A helical minibinder and its variants against an ACT domain-containing protein

The target was an ACT domain-containing protein from Hyphomicrobiales, represented by this sequence: MTNLAQPFVLTLTCDDRAGIVAAVTSQLHVLDTNIVESNQYWDRATNCFFMRIAFTPSGETSADRIERGLAPVLGQFEMQGRLIDCRKVTS

The starting design was a minibinder of 70 residues: SKYRRSIRRLFRWPFRKLKRRNPQVSDADIELVIDWLANQPDAWDIHFDALAEQGDLLGAWQELKRRAAA

Predicted complex (target, then binder):
Amino acid sequence: MTNLAQPFVLTLTCDDRAGIVAAVTSQLHVLDTNIVESNQYWDRATNCFFMRIAFTPSGETSADRIERGLAPVLGQFEMQGRLIDCRKVTS
Amino acid sequence: SKYRRSIRRLFRWPFRKLKRRNPQVSDADIELVIDWLANQPDAWDIHFDALAEQGDLLGAWQELKRRAAA
């Protein structure tokens, strides 16, 4: 519906704790991205948190700048994460 | 490959946490499921769908184990 620019997909897992979604989405906003889809799941028995966010850049933001900008948040919450650049999948 | 290594690292951690709470989950089965997931092009989508369908990580695990054994 919005931009048809090359989407990125961020996937992550960590222990659940307060503020994960807010920190990740705030940082994506700072990085000038547009969130297209966001899914999350918290498993109460194990306290594992799973999140997948699809988003597009709003301008000249590159995959490298996105990864650099997300690194502090991933470190803060000790996340296992992966950024997928979907534009590279088509080439 | 980088993808396969990433998938193994990404899923081993939560499955080991699952084992702590569920002694019936074995290390051998964890490696079986992780290896199967690592050979899928859409491992995250498969895992997330299983969580949604089964309602918890243990249920998702059991479903993935069944698929890996098929």

The site lay across the target's strands, where Phe50, Tyr41 and Cys48 sat among charged residues, including Asp15, Asp43, Arg52 and Arg82, beside a loop carrying Ala45 and Thr46. The binder met it with its first and third helices and the turn into its fourth. Every structure and effect described here was computed by a predictive model, not measured. Each step began from the best design so far, called the parent, and all mutations were in the binder.

The first step, Asp45Asn in the third helix, ranked about level with the parent. The aspartate had formed a salt bridge with the target's Arg52, whereas the neutral asparagine only grazed it, and binder Trp44 picked up contact with target Met51. The charge pair apparently contributed little. The parent was retained.

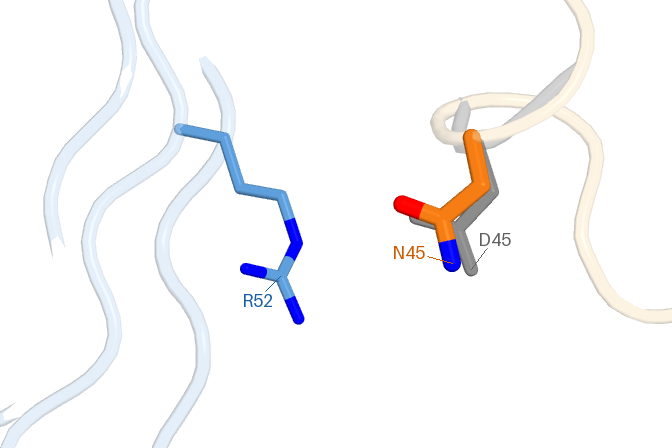
Asp45Asn is shown beside target Arg52, with the old side chain in gray, the new one in orange and the target in blue. These views use one predicted model apiece and draw its polar contacts as dashes; the text counts only contacts that most of the models share.

Gly55Trp, in the loop after the third helix, gave a poorer predicted binder and was dropped. The glycine backbone had made a hydrogen bond to the target's Tyr41. The variant could not be placed reliably, so it is only an inference that this turn needed glycine's small size or backbone freedom.

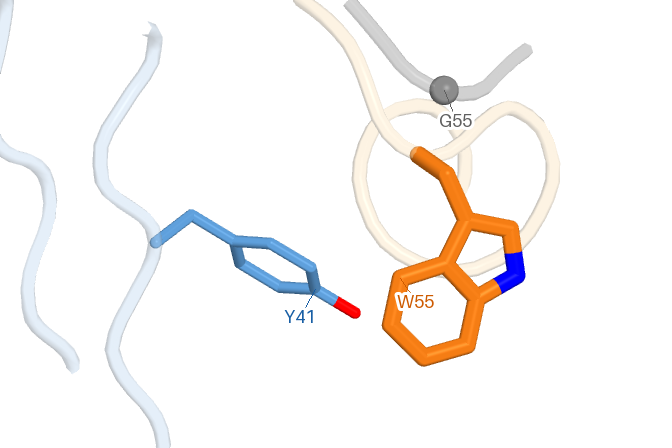
Gly55Trp is shown with target Tyr41.

The pair Phe48Asp/Leu57Ala came out far behind in the prediction and was discarded. In the third helix, Phe48 had rested against target Asn39, Gln40 and Tyr41, while Leu57, in the fourth, had covered target Asp43 and Phe50. No dependable arrangement emerged for the variant. Trading a ring for a charge while shortening the leucine probably removed important nonpolar packing, though the two effects could not be separated.

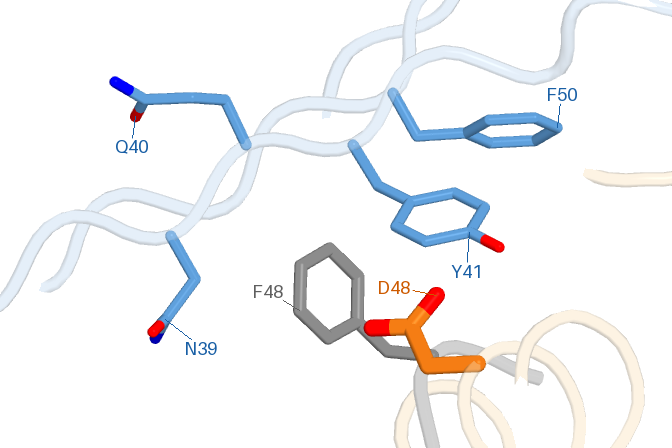
Phe48Asp is shown with target Asn39, Gln40, Tyr41 and Phe50.

With Ala52Gln/Asp56Ser, the design ranked far higher and became the parent. Ala52, in the third helix, had made no consistent contact, and glutamine just reached the target's Tyr41. In the loop, serine kept the backbone hydrogen bond that aspartate had made to the same tyrosine, and binder Trp44 gained contact with target Met51. These modest changes did not explain so large a gain. Removing a negative charge near the target's Asp43 may have helped, but neither mutation was tested alone.

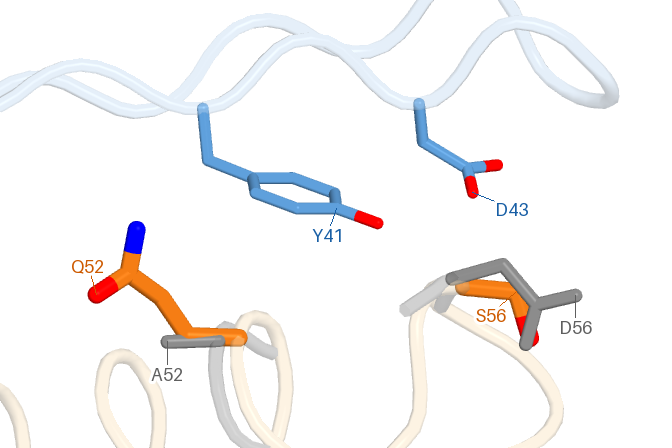
Ala52Gln/Asp56Ser is shown with target Tyr41 and Asp43.

Trp44Leu, in the third helix, ranked lower than this new parent. Tryptophan had spread across target Thr11, Phe50, Met51 and Arg52, while leucine reached only Thr11. Binder Leu10 and Phe48 gained contacts, but these seemingly could not replace a broad ring lying across the strands. The tryptophan stayed.

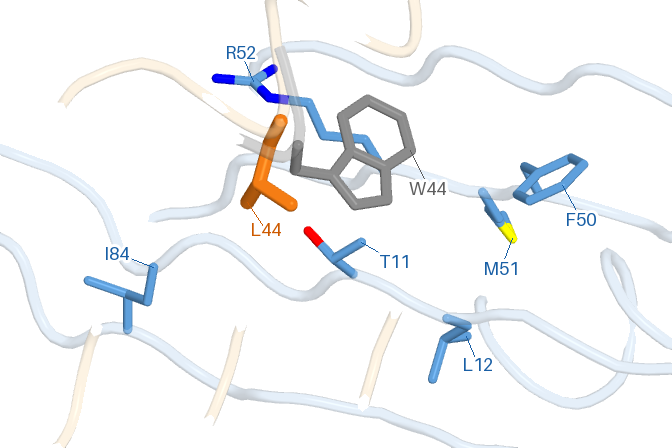
Trp44Leu is shown among target Thr11, Leu12, Phe50, Met51, Arg52 and Ile84.

The next step, His47Thr/Leu57Trp, produced a poorer predicted binder and was set aside. His47, in the third helix, had leaned on the target's Phe50, and threonine made no lasting contact. At position 57, tryptophan preserved the backbone hydrogen bond to target Asp43 and the packing against Asp43 and Phe50, but lost leucine's contacts with target Thr46 and Cys48. Contacts along the first helix shifted too. Either the lost histidine contact or an awkward fit of the tryptophan could have been responsible.

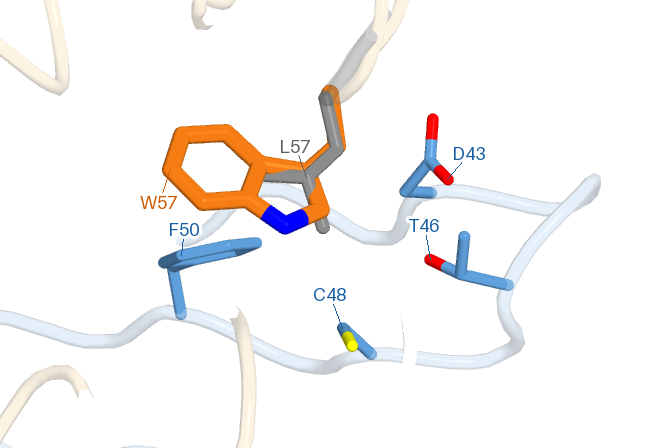
Leu57Trp is shown with target Asp43, Thr46, Cys48 and Phe50.

Leu51Trp, in the third helix, came out behind in the prediction, so the leucine remained. It had touched both Tyr41 and Phe50 of the target, and tryptophan kept only Tyr41. Although the first helix gained some contacts, the backbone hydrogen bond from binder Gly55 to target Tyr41 disappeared, as did the contact of binder Phe48 with target Gln40. The larger ring probably disturbed a closely fitted patch.

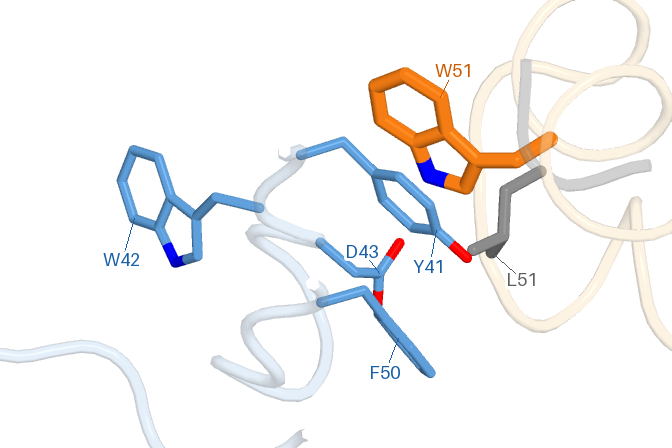
Leu51Trp is shown with target Tyr41, Trp42, Asp43 and Phe50.

Ser6Glu, in the first helix, left the ranking essentially unchanged and was not kept. Serine had lain against the target's Arg82, and glutamate added a salt bridge to that contact. Exposed charges give up favorable interactions with water when they pair, which may be why the bridge brought no clear benefit.

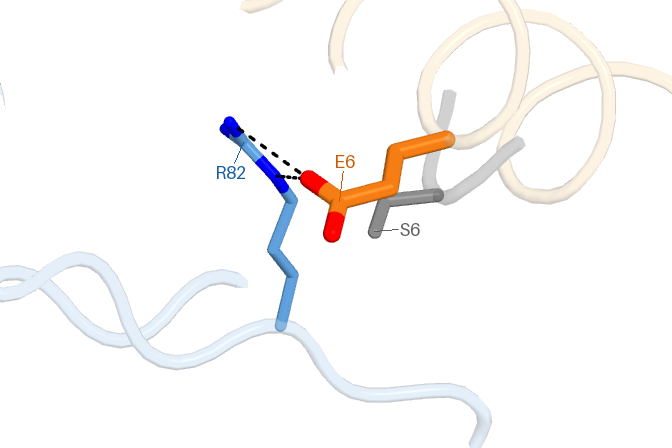
Ser6Glu is shown beside target Arg82.

Farther along that helix, Lys17Trp/Arg21Asn ranked far lower, and the parent stood. Lys17 had formed a salt bridge with target Asp15 and a hydrogen bond to the backbone of target Thr46, while Arg21 had bonded to the backbone of target Ala45. These polar links all vanished, leaving tryptophan against target Cys48 and asparagine against Thr46. Long, positive side chains seemed to suit the acid and the backbone oxygens here, although each mutation's share was unknown.

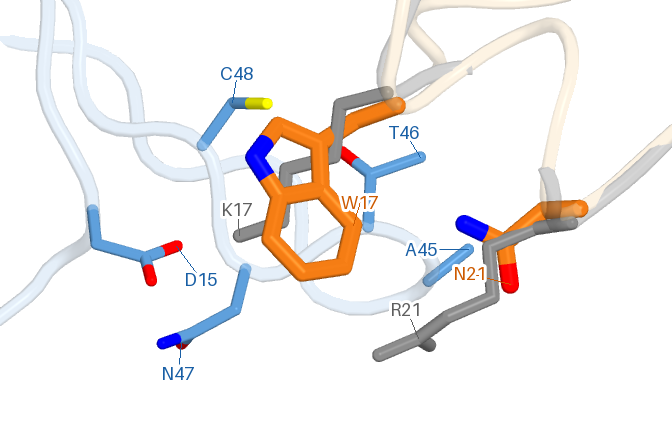
Lys17Trp/Arg21Asn is shown with target Asp15, Ala45, Thr46, Asn47 and Cys48.

Pro14Leu/Phe48Asn made a much poorer predicted binder and was also dropped. Pro14, in the first helix, had fitted against target Thr13 and Phe50, and Phe48 had covered the target strand from Asn39 to Tyr41. The variant's placement was too uncertain to interpret. Leucine may have crowded the proline's space, or the small, polar asparagine may have left the strand poorly covered.

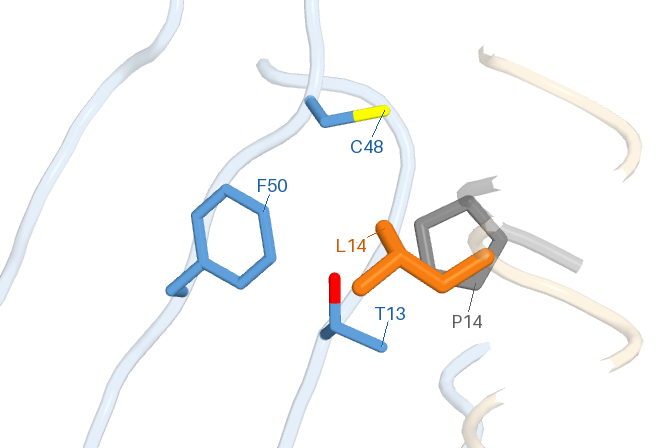
Pro14Leu is shown with target Thr13, Cys48 and Phe50.

Leu57Phe came out ahead in the prediction and was carried forward. Like leucine, phenylalanine made a backbone hydrogen bond to target Asp43 and nestled against Asp43, Thr46, Cys48 and Phe50. Elsewhere, binder Leu10, Trp44 and Phe48 gained contacts with target Gly81, Leu12 and Phe50, respectively. A flat phenyl ring plausibly filled this space more fully than leucine, while retaining the contacts that had been lost in the variant with the bulkier tryptophan.

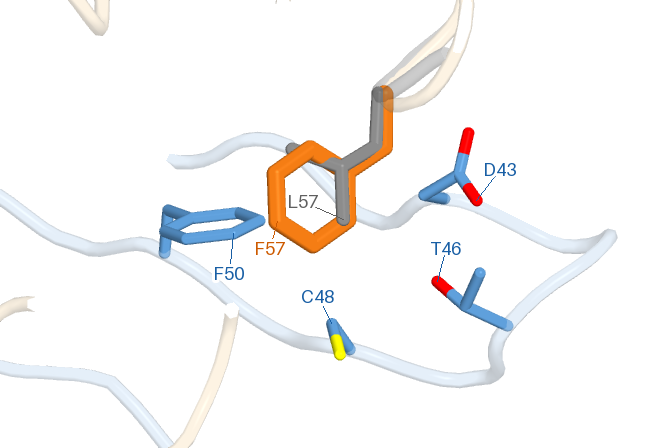
Leu57Phe is shown with target Asp43, Thr46, Cys48 and Phe50.

After Lys17His/Leu18Ser, in the first helix, the design ranked far lower and was not retained. Leu18 had only brushed target Thr46, whereas Lys17 had engaged target Asp15, Thr46 and Cys48. The modelled complex was unreliable, but a shorter, mostly neutral histidine would be unlikely to reproduce lysine's salt bridge. Serine might also have made the helix less stable.

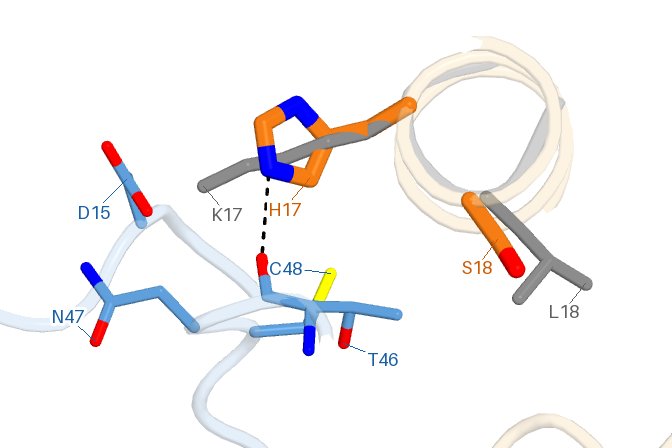
Lys17His/Leu18Ser is shown with target Asp15, Thr46, Asn47 and Cys48.

Leu10Ile, in the same helix, was a poorer predicted binder, and leucine stayed. Both side chains lay against target Gln80 and Gly81, and binder Ser6 even gained a hydrogen bond to target Arg82, so the contacts did not account for the result. Isoleucine branches closer to the backbone, which may have suited this helical position less well.

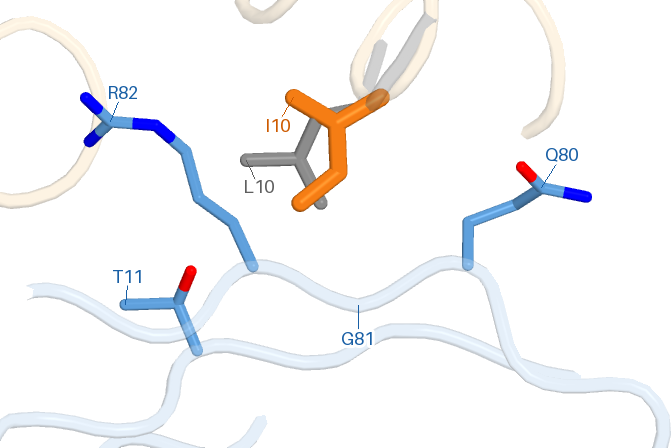
Leu10Ile is shown with target Thr11, Gln80, Gly81 and Arg82.

Asn22Phe/Phe48Met ranked higher and became the parent. In the loop after the first helix, Asn22 had scarcely reached target Thr46, and phenylalanine now settled against target Ala45. Methionine at position 48 kept the contacts with target Asn39, Gln40 and Phe50 but gave up Tyr41. Binder Trp44 also gained contact with target Thr13 and a hydrogen bond to the backbone of target Met51. Either mutation could have supplied the gain, but position 48 evidently did not require a ring in this setting.

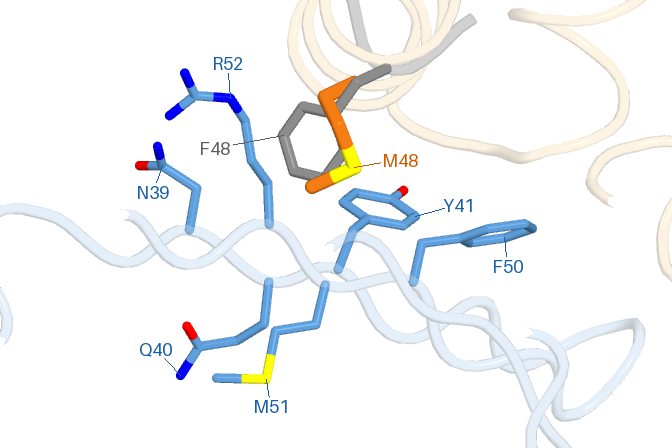
Phe48Met is shown among target Asn39, Gln40, Tyr41, Phe50, Met51 and Arg52.

Leu10Tyr fell behind the parent in the prediction and was discarded. Where leucine had met target Gln80 and Gly81, tyrosine lay along target Thr11, Leu12 and Thr13, with a hydrogen bond to the Leu12 backbone. Binder Trp44 meanwhile lost its packing against target Leu12, Thr13 and Phe50. The tyrosine seemed to compete for surface that the tryptophan had already been using.

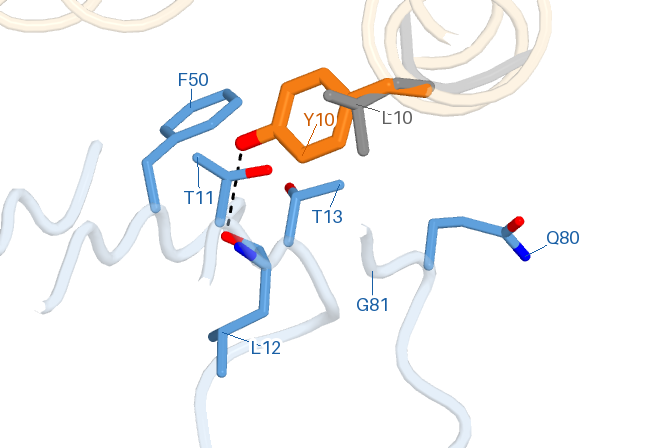
Leu10Tyr is shown with target Thr11, Leu12, Thr13, Phe50, Gln80 and Gly81.

Asp45Glu came out roughly even with the parent, which was kept. Both acids lay against the target's Arg52 and formed a salt bridge with it. Together with the earlier asparagine, this suggested that the position tolerated modest changes in both length and charge.

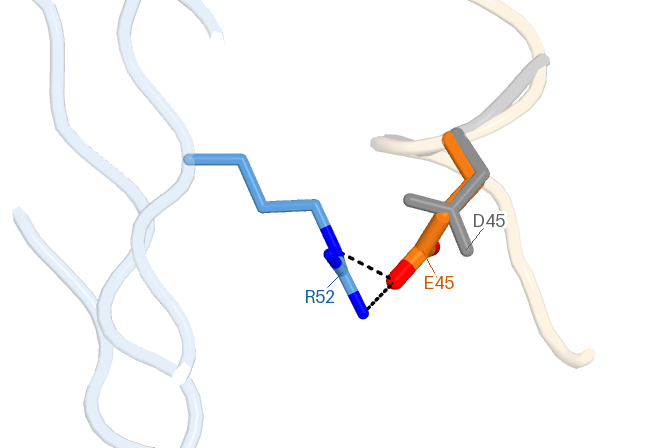
Asp45Glu is shown beside target Arg52.

Lys17Leu/Trp44Tyr yielded a far poorer predicted binder and was not adopted. Leucine still touched target Cys48 but lost lysine's bonds to target Asp15 and Thr46, and binder Trp13 lost its own contact with Cys48. Tyrosine at position 44 kept the hydrogen bond to the backbone of target Met51 and added one to that of Leu12, yet no longer covered target Thr13 or Phe50. Both the missing charge and the smaller ring may have contributed.

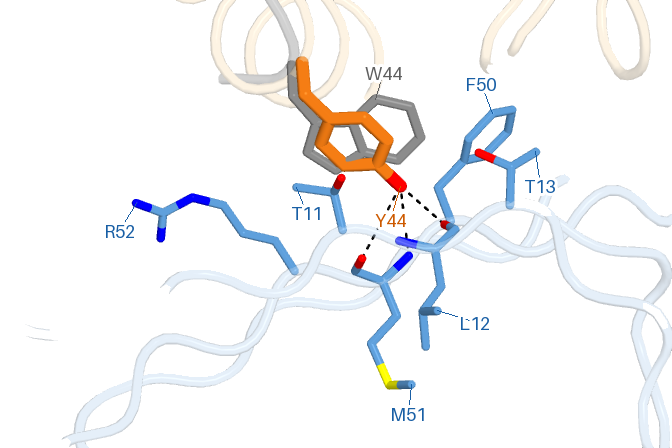
Trp44Tyr is shown with target Thr11, Leu12, Thr13, Phe50, Met51 and Arg52.

The best design overall carried Asn22Phe/Phe48Met/Ala52Gln/Asp56Ser/Leu57Phe. It ranked far higher than the start, and its interface was predicted with confidence.

Its sequence was: SKYRRSIRRLFRWPFRKLKRRFPQVSDADIELVIDWLANQPDAWDIHMDALQEQGSFLGAWQELKRRAAA

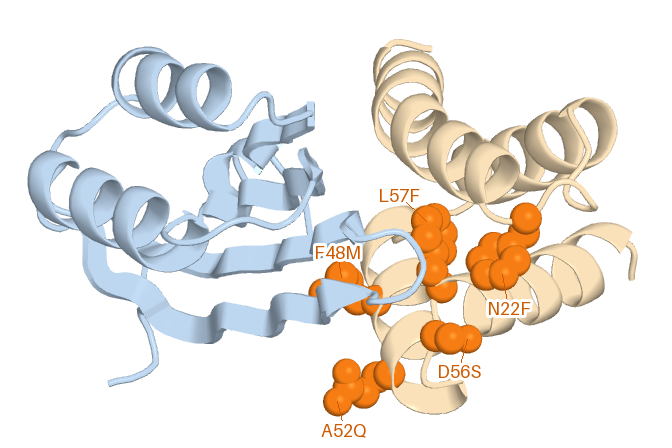
The final complex is shown with the target in pale blue, the binder in pale orange and the side chains that differ from the start as orange spheres.

Taken together, the predictions favored a binder that surrounded the target's Phe50 with well-fitted, largely nonpolar side chains, supplied here by Pro14, Trp44, His47, Met48, Leu51 and Phe57. Single mutations supported a broad aromatic ring at binder position 44, leucine over tryptophan at 51 and phenylalanine over leucine at 57. Paired mutations suggested a sizeable hydrophobic residue at 48. In the first helix, the favored design had Leu10 against target Gln80 and Gly81, and Trp13, which was never varied, across target Thr13 to Asp15.

Around that center, the predictions favored binder Lys17 reaching target Asp15 and Thr46, binder Arg21 and Phe22 meeting target Ala45, and binder Gln52 and Ser56 near target Tyr41, though all of these were changed only in pairs. They also favored keeping glycine at binder position 55, and were largely indifferent to salt bridges with the target's Arg52 and Arg82. The changes to avoid in the binder, by these predictions, were tryptophan at 51 or 55, isoleucine or tyrosine at 10, a smaller side chain at 44 and, less certainly, a small polar residue at 48 or the loss of lysine at 17.